# Mutational analysis of an antibody Fv designed against a putative Se/S carrier protein from Mahella

The surface covered by the binder consisted mainly of two helical stretches and their adjoining loops, where exposed hydrophobic side chains lay among polar and charged ones. The target was a putative Se/S carrier protein-like domain-containing protein from Mahella, possibly a single domain of it, and the binder was an antibody Fv. Nothing was measured in the laboratory: all structures were predicted, and the effect of each mutation was judged by computation.

Target sequence: MMDRVVVVRSRQQAFALENYLFSRGIKAAIASTPVGLGKGCSLSLWFYAKDTSLVASAIKALGIEIIGIYQKDNLNRWFKVSY

Starting design: VH: EVKLEESGGGLVQPGGSMKLSCAASGFEFEDNWFDWVRQSPEKGLEWVAEIGEGGSDSAIHYAESVKGRFTVSRDDSKSSVYLQMNSLRAEDTGIYYCSGHESEYWGQGTLVTVSA VL: QVVLTQSPGIMSASPGEKVTITCSASSSIVVVYWFQQKPGTSPKLWIYSTRNLASGVPARFRGSGSGTSYSLTISRMEAEDAATYYCQQMYKLPVTFGGGTKLEIK

Structure prediction before any mutation:
């Protein structure tokens, strides 16, 4: 299941990340930002934790300043992860 | 400080095989993506392959012109990236560069000549 | 594939002249990278993410653009700026480079 989310500053950032990842065959989805993360754009990029290195590389390559990458714990709480 | 060094180039006949190596030092190898890029007078700079952290299949991509013939790999314990080249053709002739850290670091290149 | 077309292919400039090199993409992209290459050396990252100067690049260089139109500008040409400049995109695979612009000093 997709258990990590990139909280972006704009819809354009989310689409740019999705397209970069899609070109590389990496599954990601644009969906609503989790309610508990009430900052940034209302849309976020959801992805699998195993792909975090590629997502971090995409953020750097595209020169995007994001809010953060977050992961859901077993108690449905979101916490910021390093990337 | 930071160094990328390619090796393994040389003269090879069409249909032959060759393996290039790229040794890296002076930065966190395991956290980096690497590319192979070649250069020739006829085609200029041409991207060949990329390989990401861990070297999983989802982090490896090839230019269409080399797909099925070339294999990129990495060995984190040796801080090295490799390019196995099979079924070589004249159009594969060029200087092969290894680059990393979002193209910030480049090696000096290794010449590959494919000629009868 | 995204084709990057650089213009001009070759140009000359006198010391102190303003130089502009363009990179046009066949479809919209997000960023370009610029590389400088001198004969007998490997390419050097010059400008990353469209407008950021790489380490050691003189402040007379500037990058700009968006969508399908990008440029590298030198406010005042210096003899040491004579080189071939390449643009690159990695937004969509395959990664592609422009054909290069050879910049010569008059």

Residues were numbered sequentially along each chain, without an antibody numbering scheme. Binder residues carry the prefix VH or VL, and residues without a prefix belong to the target. Each design was derived from and compared with the working design, meaning the best one obtained up to that point.

## 1. VL p.Val95Ile

The CDR-L3 mutation VL p.Val95Ile left predicted affinity about the same and was not retained. Both side chains only grazed Arg24 of the target, so the extra methyl group apparently had little to engage. Elsewhere, VH His101 came to rest against Lys60 and VH Glu102 against Ser57, without evident benefit.

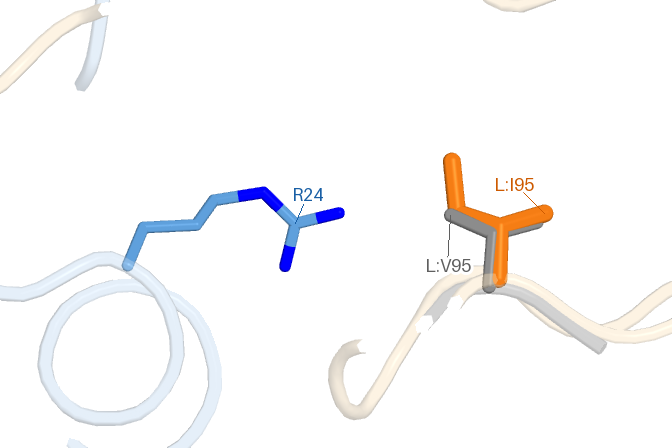
VL p.Val95Ile beside target Arg24, with the old side chain in gray, the new one in orange and the target in blue. The close-ups each come from a single predicted structure, whose polar contacts are dashed; the discussion ignores those that don't recur across predictions.

## 2. VH p.Trp33Leu

In CDR-H1, VH p.Trp33Leu was predicted to be harmless but offered no gain, and the starting sequence remained the working design. The tryptophan had lain against Leu54 and Ser57, whereas the smaller leucine hardly reached either. This suggested that the large indole ring contributed little on balance.

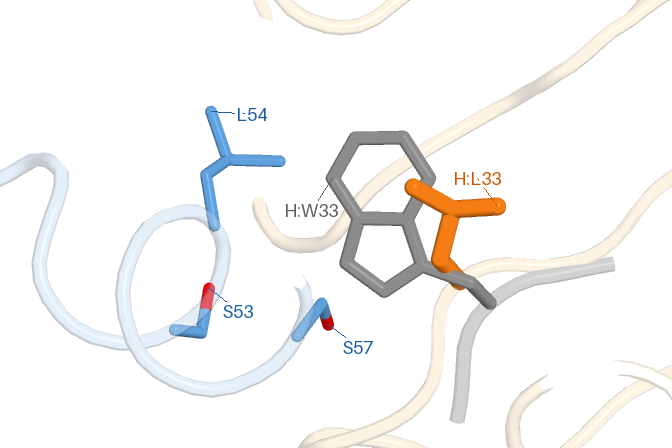
VH p.Trp33Leu opposite target Ser53, Leu54 and Ser57.

## 3. VL p.Tyr33Ile, p.Ser49Thr and p.Leu93Asn

Together, VL p.Tyr33Ile, p.Ser49Thr and p.Leu93Asn were predicted to impair binding severely and were discarded. VL Tyr33 had hydrogen-bonded to the backbone of Ala61, and VL Ser49 had skimmed the stretch from Lys60 to Gly63. VL Leu93 had leaned on Arg24 while its backbone bonded to Ser23.

The variant could not be placed reliably, so its contacts were unknown. Isoleucine lacks the tyrosine hydroxyl, and asparagine is a poor substitute for a nonpolar packing surface. Either change could have contributed.

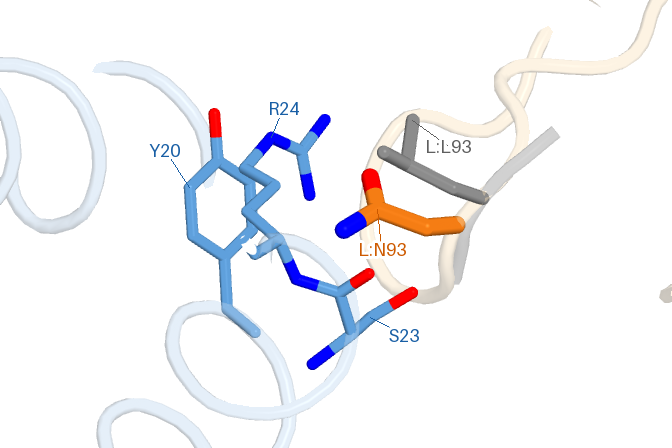
VL p.Leu93Asn near target Tyr20, Ser23 and Arg24, with the variant superimposed on the earlier design's pose.

## 4. VH p.Glu53His with VL p.Met90Tyr and p.Leu93Gln

Predicted affinity decreased sharply when VH p.Glu53His was combined with VL p.Met90Tyr and p.Leu93Gln, and none was kept. Previously, VH Glu53 had hydrogen-bonded to target Ser53. In CDR-L3, VL Met90 and VL Leu93 had formed backbone hydrogen bonds to Arg24 and Ser23, respectively, while resting on Ala61 and Arg24.

No dependable model of the new complex emerged. A rigid ring at VL 90 or a polar amide at VL 93 might have unsettled this closely fitted loop, but the effects could not be separated.

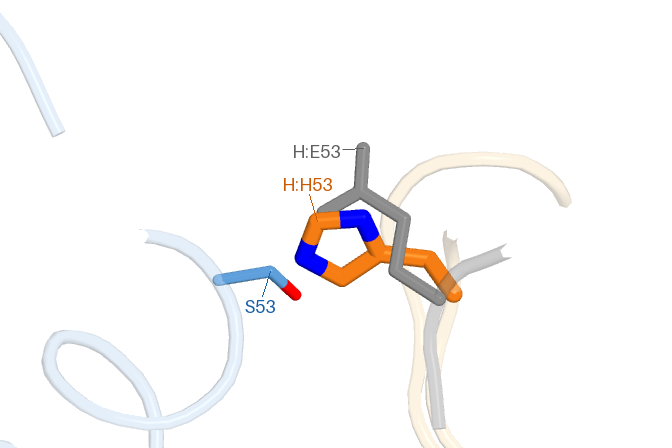
VH p.Glu53His beside target Ser53, with the variant superimposed on the earlier design's pose.

## 5. VH p.Glu102Tyr with VL p.Val31Ile and p.Tyr91Trp

The design carrying VH p.Glu102Tyr, VL p.Val31Ile and VL p.Tyr91Trp was strongly disfavored by the calculation and was set aside. In the working design, VH Glu102 had contacted Lys60, and VL Val31 had contacted Leu62. VL Tyr91 had covered Ala16 and Asn19, forming a hydrogen bond to the latter. All three replacements were larger, which made crowding plausible, although the variant's position was too uncertain to confirm it.

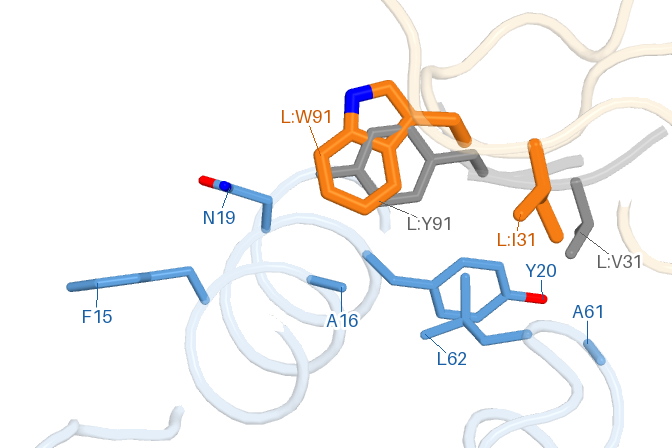
VL p.Tyr91Trp and p.Val31Ile with target Phe15, Ala16, Asn19, Tyr20, Ala61 and Leu62.

## 6. VH p.Glu50Asp, p.Ser58Met and p.Glu102Tyr

With VH p.Glu50Asp, p.Ser58Met and p.Glu102Tyr, the Fv roughly matched the working design in silico and did not replace it. The shorter aspartate lost the salt bridge from VH Glu50 to Arg24. Methionine at VH 58 made no persistent contact, where serine had brushed Arg24, Ile26 and Asp51. VH Tyr102 kept the contact with Lys60 and added Ser57.

A gain in CDR-H3 may have offset a loss in CDR-H2. Because VH Tyr102 was tolerated here, the VL mutations became the likelier cause of the decline in design 5.

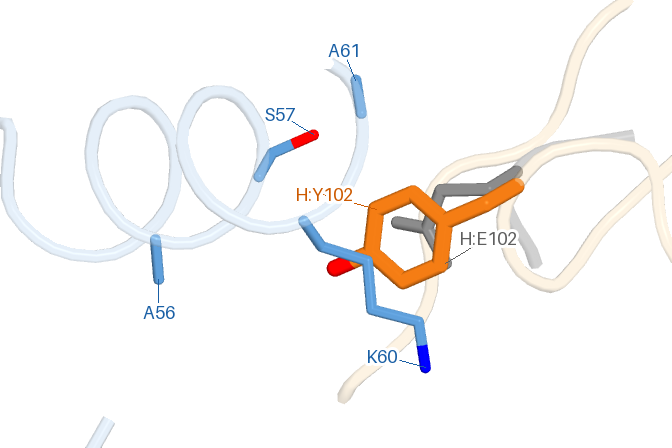
VH p.Glu102Tyr with target Ala56, Ser57, Lys60 and Ala61.

## 7. VH p.Trp33Leu and p.Glu102Val with VL p.Met90Leu

The combination of VH p.Trp33Leu, VH p.Glu102Val and VL p.Met90Leu was predicted to improve binding and became the working design. VH Val102 packed against both Lys60 and Ala61, where glutamate had met only Lys60. VL Leu90 preserved the backbone bond to Arg24 and the contact with Ala61, while VH Leu33 gave up the tryptophan's packing and merely grazed Ser57.

Unchanged residues also gained partners. VH Glu104 formed a salt bridge with Lys60, VH His101 lay against the same lysine, and VL Tyr91 reached Tyr20. A compact nonpolar residue at VH 102 may have suited the alanine and the lysine's hydrocarbon stem, leaving the charged tip to VH Glu104. VH p.Trp33Leu had been neutral alone, but neither of the other mutations could be credited individually.

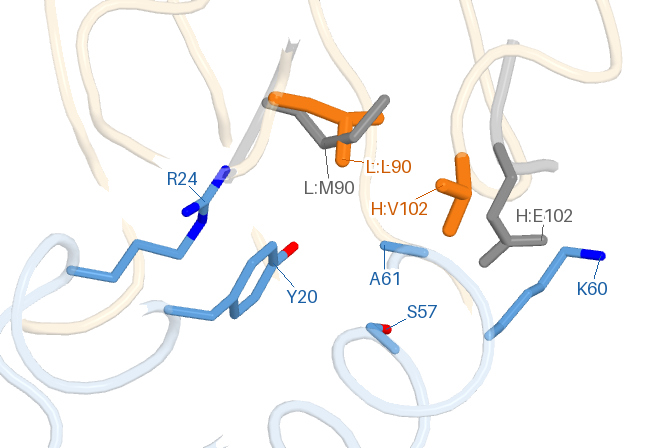
VL p.Met90Leu and VH p.Glu102Val with target Tyr20, Arg24, Ser57, Lys60 and Ala61.

## 8. VH p.Glu53Pro

The single CDR-H2 mutation VH p.Glu53Pro increased predicted affinity and was carried forward. Glutamate had touched and hydrogen-bonded to target Ser53. Proline surrendered that bond but fitted against both Ser53 and Leu54. Its ring offers a small nonpolar surface and restricts the backbone, so better packing or a more ordered loop may have outweighed the lost polar contact.

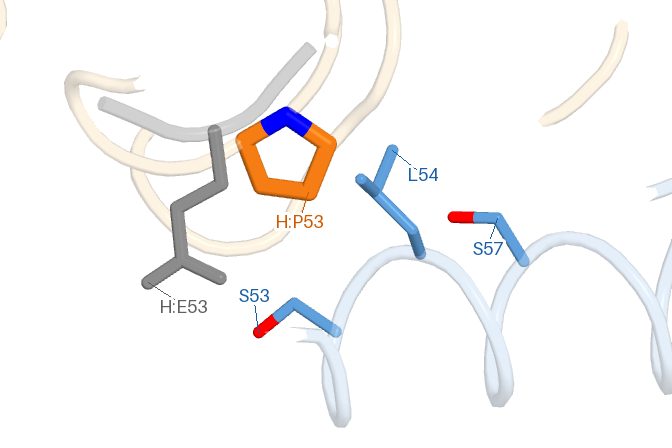
VH p.Glu53Pro with target Ser53, Leu54 and Ser57.

## 9. VH p.Pro53Tyr and p.Ser58Lys with VL p.Lys92Tyr

A design with VH p.Pro53Tyr, VH p.Ser58Lys and VL p.Lys92Tyr underperformed in silico and was dropped. VH Tyr53 contacted target Ser53 but no longer Leu54, and the other two positions remained peripheral.

Elsewhere, the backbone hydrogen bonds from VL Tyr91 to Arg24 and from VL Leu93 to Ser23 disappeared, as did the packing of VL Tyr33 against Ala61. New contacts of VH Leu33 with Leu54 and VL Tyr91 with Leu62 apparently did not compensate. The pattern suggested a shift in how the Fv was seated.

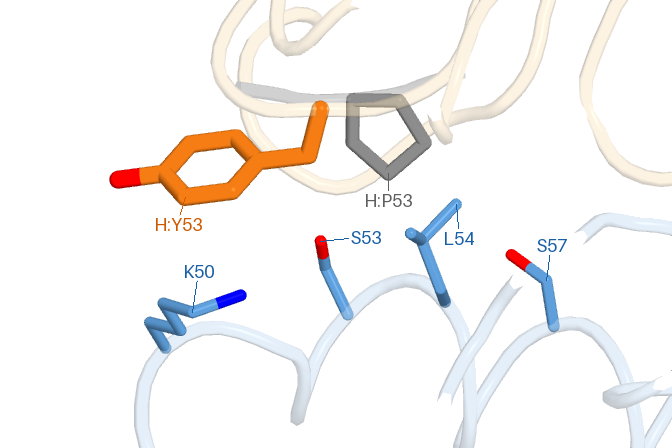
VH p.Pro53Tyr with target Lys50, Ser53, Leu54 and Ser57.

## 10. VH p.Glu50Ser

On its own, VH p.Glu50Ser was predicted to be harmful, so the glutamate stayed. The short, neutral serine made no lasting contact in place of the salt bridge to Arg24, which implied that the charge pair was useful. Aspartate had lost the same bridge without a net penalty in design 6, but it had kept the negative charge and came with other mutations that might have compensated.

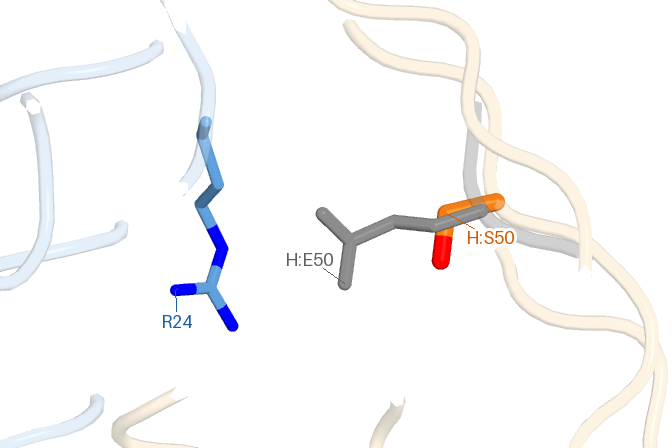
VH p.Glu50Ser opposite target Arg24.

## 11. VH p.Pro53His with VL p.Leu90Arg and p.Tyr91Leu

Introducing VH p.Pro53His, VL p.Leu90Arg and VL p.Tyr91Leu made little difference to predicted affinity, and the working design stood. VH His53 lost the contact with Leu54, and VL Arg90 lost that with Ala61. VL Leu91 gave up Ala16 and the hydrogen bond to Asn19 but nestled among Asn19, Tyr20 and Leu62. VL Tyr33 gained a hydrogen bond to the backbone of Lys60.

Both mutated CDR-L3 residues retained their backbone bonds to Arg24, an interaction that needs no particular side chain. With the loop thus held, the new contacts may have balanced the losses.

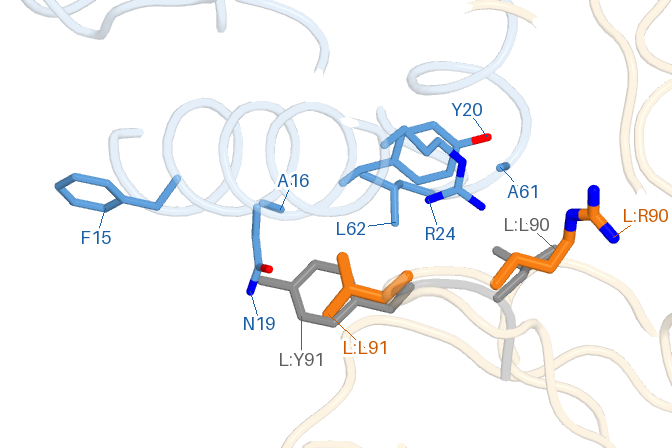
VL p.Tyr91Leu and p.Leu90Arg with target Phe15, Ala16, Asn19, Tyr20, Arg24, Ala61 and Leu62.

## 12. VH p.Asp31Tyr with VL p.Ser49Asn and p.Tyr91Arg

VH p.Asp31Tyr, VL p.Ser49Asn and VL p.Tyr91Arg jointly caused a large decrease in predicted affinity and were not adopted. VH Asp31 and VL Ser49 had made only glancing contacts, whereas VL Tyr91 had spanned Ala16, Asn19 and Tyr20. Placing a charge on that partly hydrophobic patch could have been costly. Without a trustworthy structure of the variant, however, added bulk at the other sites could not be excluded as the cause.

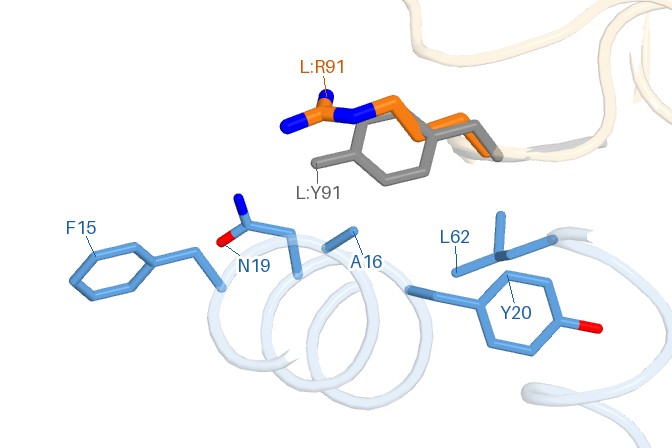
VL p.Tyr91Arg near target Phe15, Ala16, Asn19, Tyr20 and Leu62, with the variant superimposed on the earlier design's pose.

## 13. VL p.Ser49Asp, p.Leu90Phe and p.Leu93Ala

The Fv bearing VL p.Ser49Asp, p.Leu90Phe and p.Leu93Ala underperformed by a wide margin in silico and was rejected. Its binding geometry was unresolved, leaving only the earlier contacts as a guide. Alanine would have removed much of the surface that VL Leu93 presented to Arg24, and phenylalanine might have crowded Ala61, against which VL Leu90 had rested. Aspartate put a charge where VL Ser49 had skirted Lys60 through Gly63. Design 4 had likewise paired an aromatic residue at VL 90 with the loss of VL Leu93.

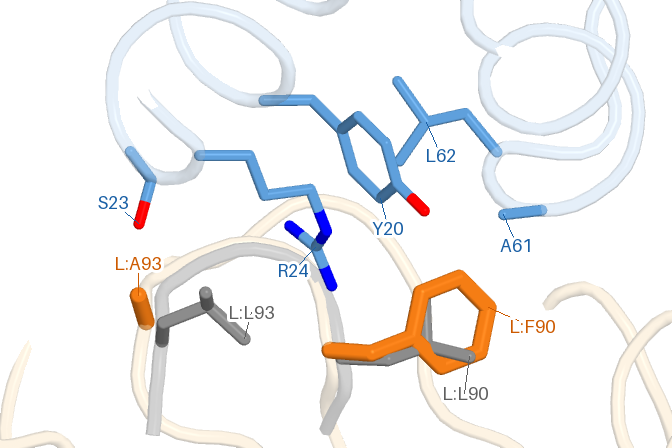
VL p.Leu90Phe and p.Leu93Ala near target Tyr20, Ser23, Arg24, Ala61 and Leu62, with the variant superimposed on the earlier design's pose.

## 14. VH p.Asp31Thr, p.Gly55Ser and p.Asp57Pro

The set of VH p.Asp31Thr, p.Gly55Ser and p.Asp57Pro was favored by the calculation and entered the working design. VH Ser55 hydrogen-bonded to the backbone of Lys50, where glycine had had no stable partner, and the neighboring VH Ser56 gained a bond to Asp51. VH Thr31, like the aspartate, only brushed Ser53 and Ser57, and VH 57 made no sustained contact before or after.

The new bonds to the target loop offered a plausible explanation. Proline may also have helped to shape CDR-H2, and removing two acidic residues may have eased its approach to Asp51, but no mutation was tested alone.

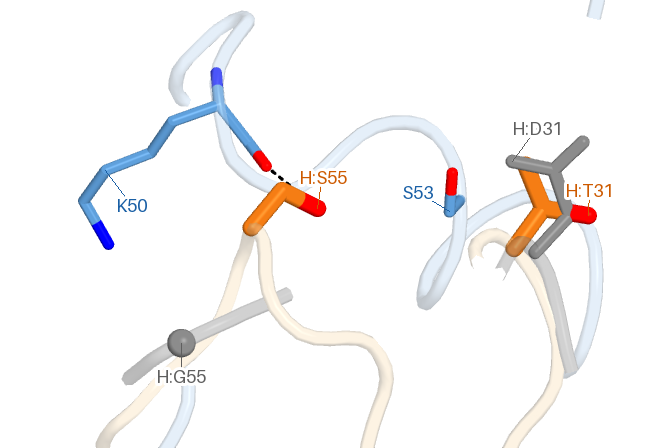
VH p.Gly55Ser and p.Asp31Thr near target Lys50 and Ser53, with the previous binder superimposed on the new pose.

## 15. VH p.Pro53Glu

Restoring the original residue through VH p.Pro53Glu was predicted to impair binding, and proline was retained. Glutamate recovered its hydrogen bond to target Ser53 but lost the contact with Leu54. The bonds from VH Ser55 to Lys50 and from VH Ser56 to Asp51 also vanished. This agreed with design 8 and suggested that the proline helped to position the neighboring part of CDR-H2.

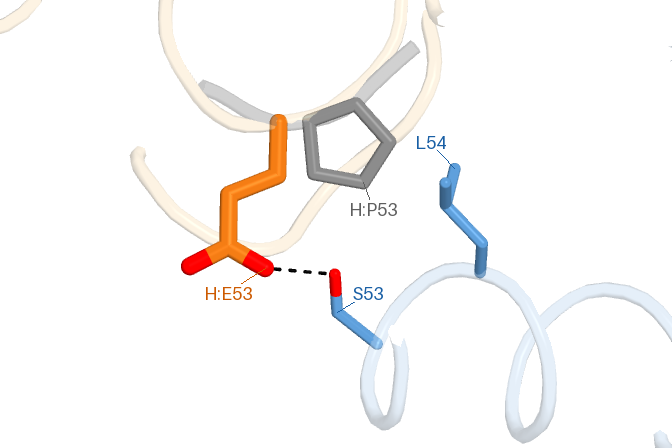
VH p.Pro53Glu with target Ser53 and Leu54.

## Final design and preferences of the target

Design 14 was the best overall and far outperformed the starting design in silico, with a confidently predicted interface. It carried VH p.Asp31Thr, p.Trp33Leu, p.Glu53Pro, p.Gly55Ser, p.Asp57Pro and p.Glu102Val, together with VL p.Met90Leu.

Final sequence: VH: EVKLEESGGGLVQPGGSMKLSCAASGFEFETNLFDWVRQSPEKGLEWVAEIGPGSSPSAIHYAESVKGRFTVSRDDSKSSVYLQMNSLRAEDTGIYYCSGHVSEYWGQGTLVTVSA VL: QVVLTQSPGIMSASPGEKVTITCSASSSIVVVYWFQQKPGTSPKLWIYSTRNLASGVPARFRGSGSGTSYSLTISRMEAEDAATYYCQQLYKLPVTFGGGTKLEIK

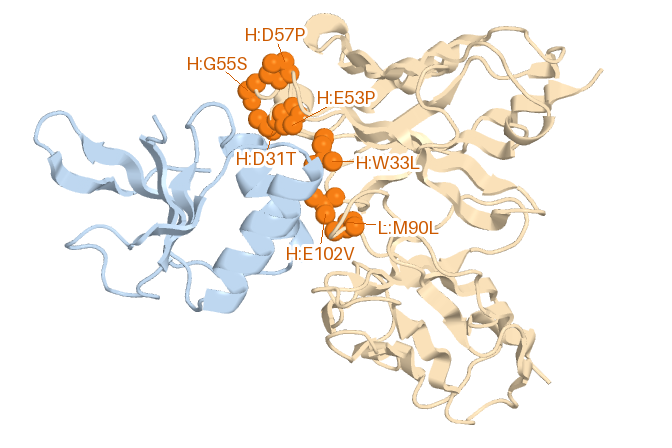
The whole final complex, with the target in pale blue, the binder in pale orange and side chains that differ from the start as orange spheres.

Around Ser23 and Arg24, the predictions favored an acidic side chain long enough to reach the arginine, supplied by VH Glu50, together with packing from VL Leu93 and the framework residue VH His61. The histidine also bonded to the arginine's backbone, and the main chain of VL 90, 91 and 93 added further hydrogen bonds. On the neighboring patch of Ala16, Asn19 and Tyr20, tyrosine at VL 91 provided both a broad surface and a hydrogen bond, although leucine was tolerated in one combination.

From Lys60 to Leu62, the favored arrangement used modest aliphatic side chains at VH 102 and VL 30, 31 and 90. VH His101 and VH Glu104 served as polar partners for the lysine, and VL Tyr33 bonded to the backbone of Ala61. From Lys50 to Leu54, the predictions preferred proline to glutamate at VH 53, with small hydrogen-bonding serines at VH 55 and 56.

The calculations argued against serine at VH 50. They also disfavored every design that replaced VL Tyr33, VL Ser49 or VL Leu93, placed an aromatic ring at VL 90, or put tryptophan or arginine at VL 91. Those VL mutations occurred only in combinations, so the case against any one of them remained tentative.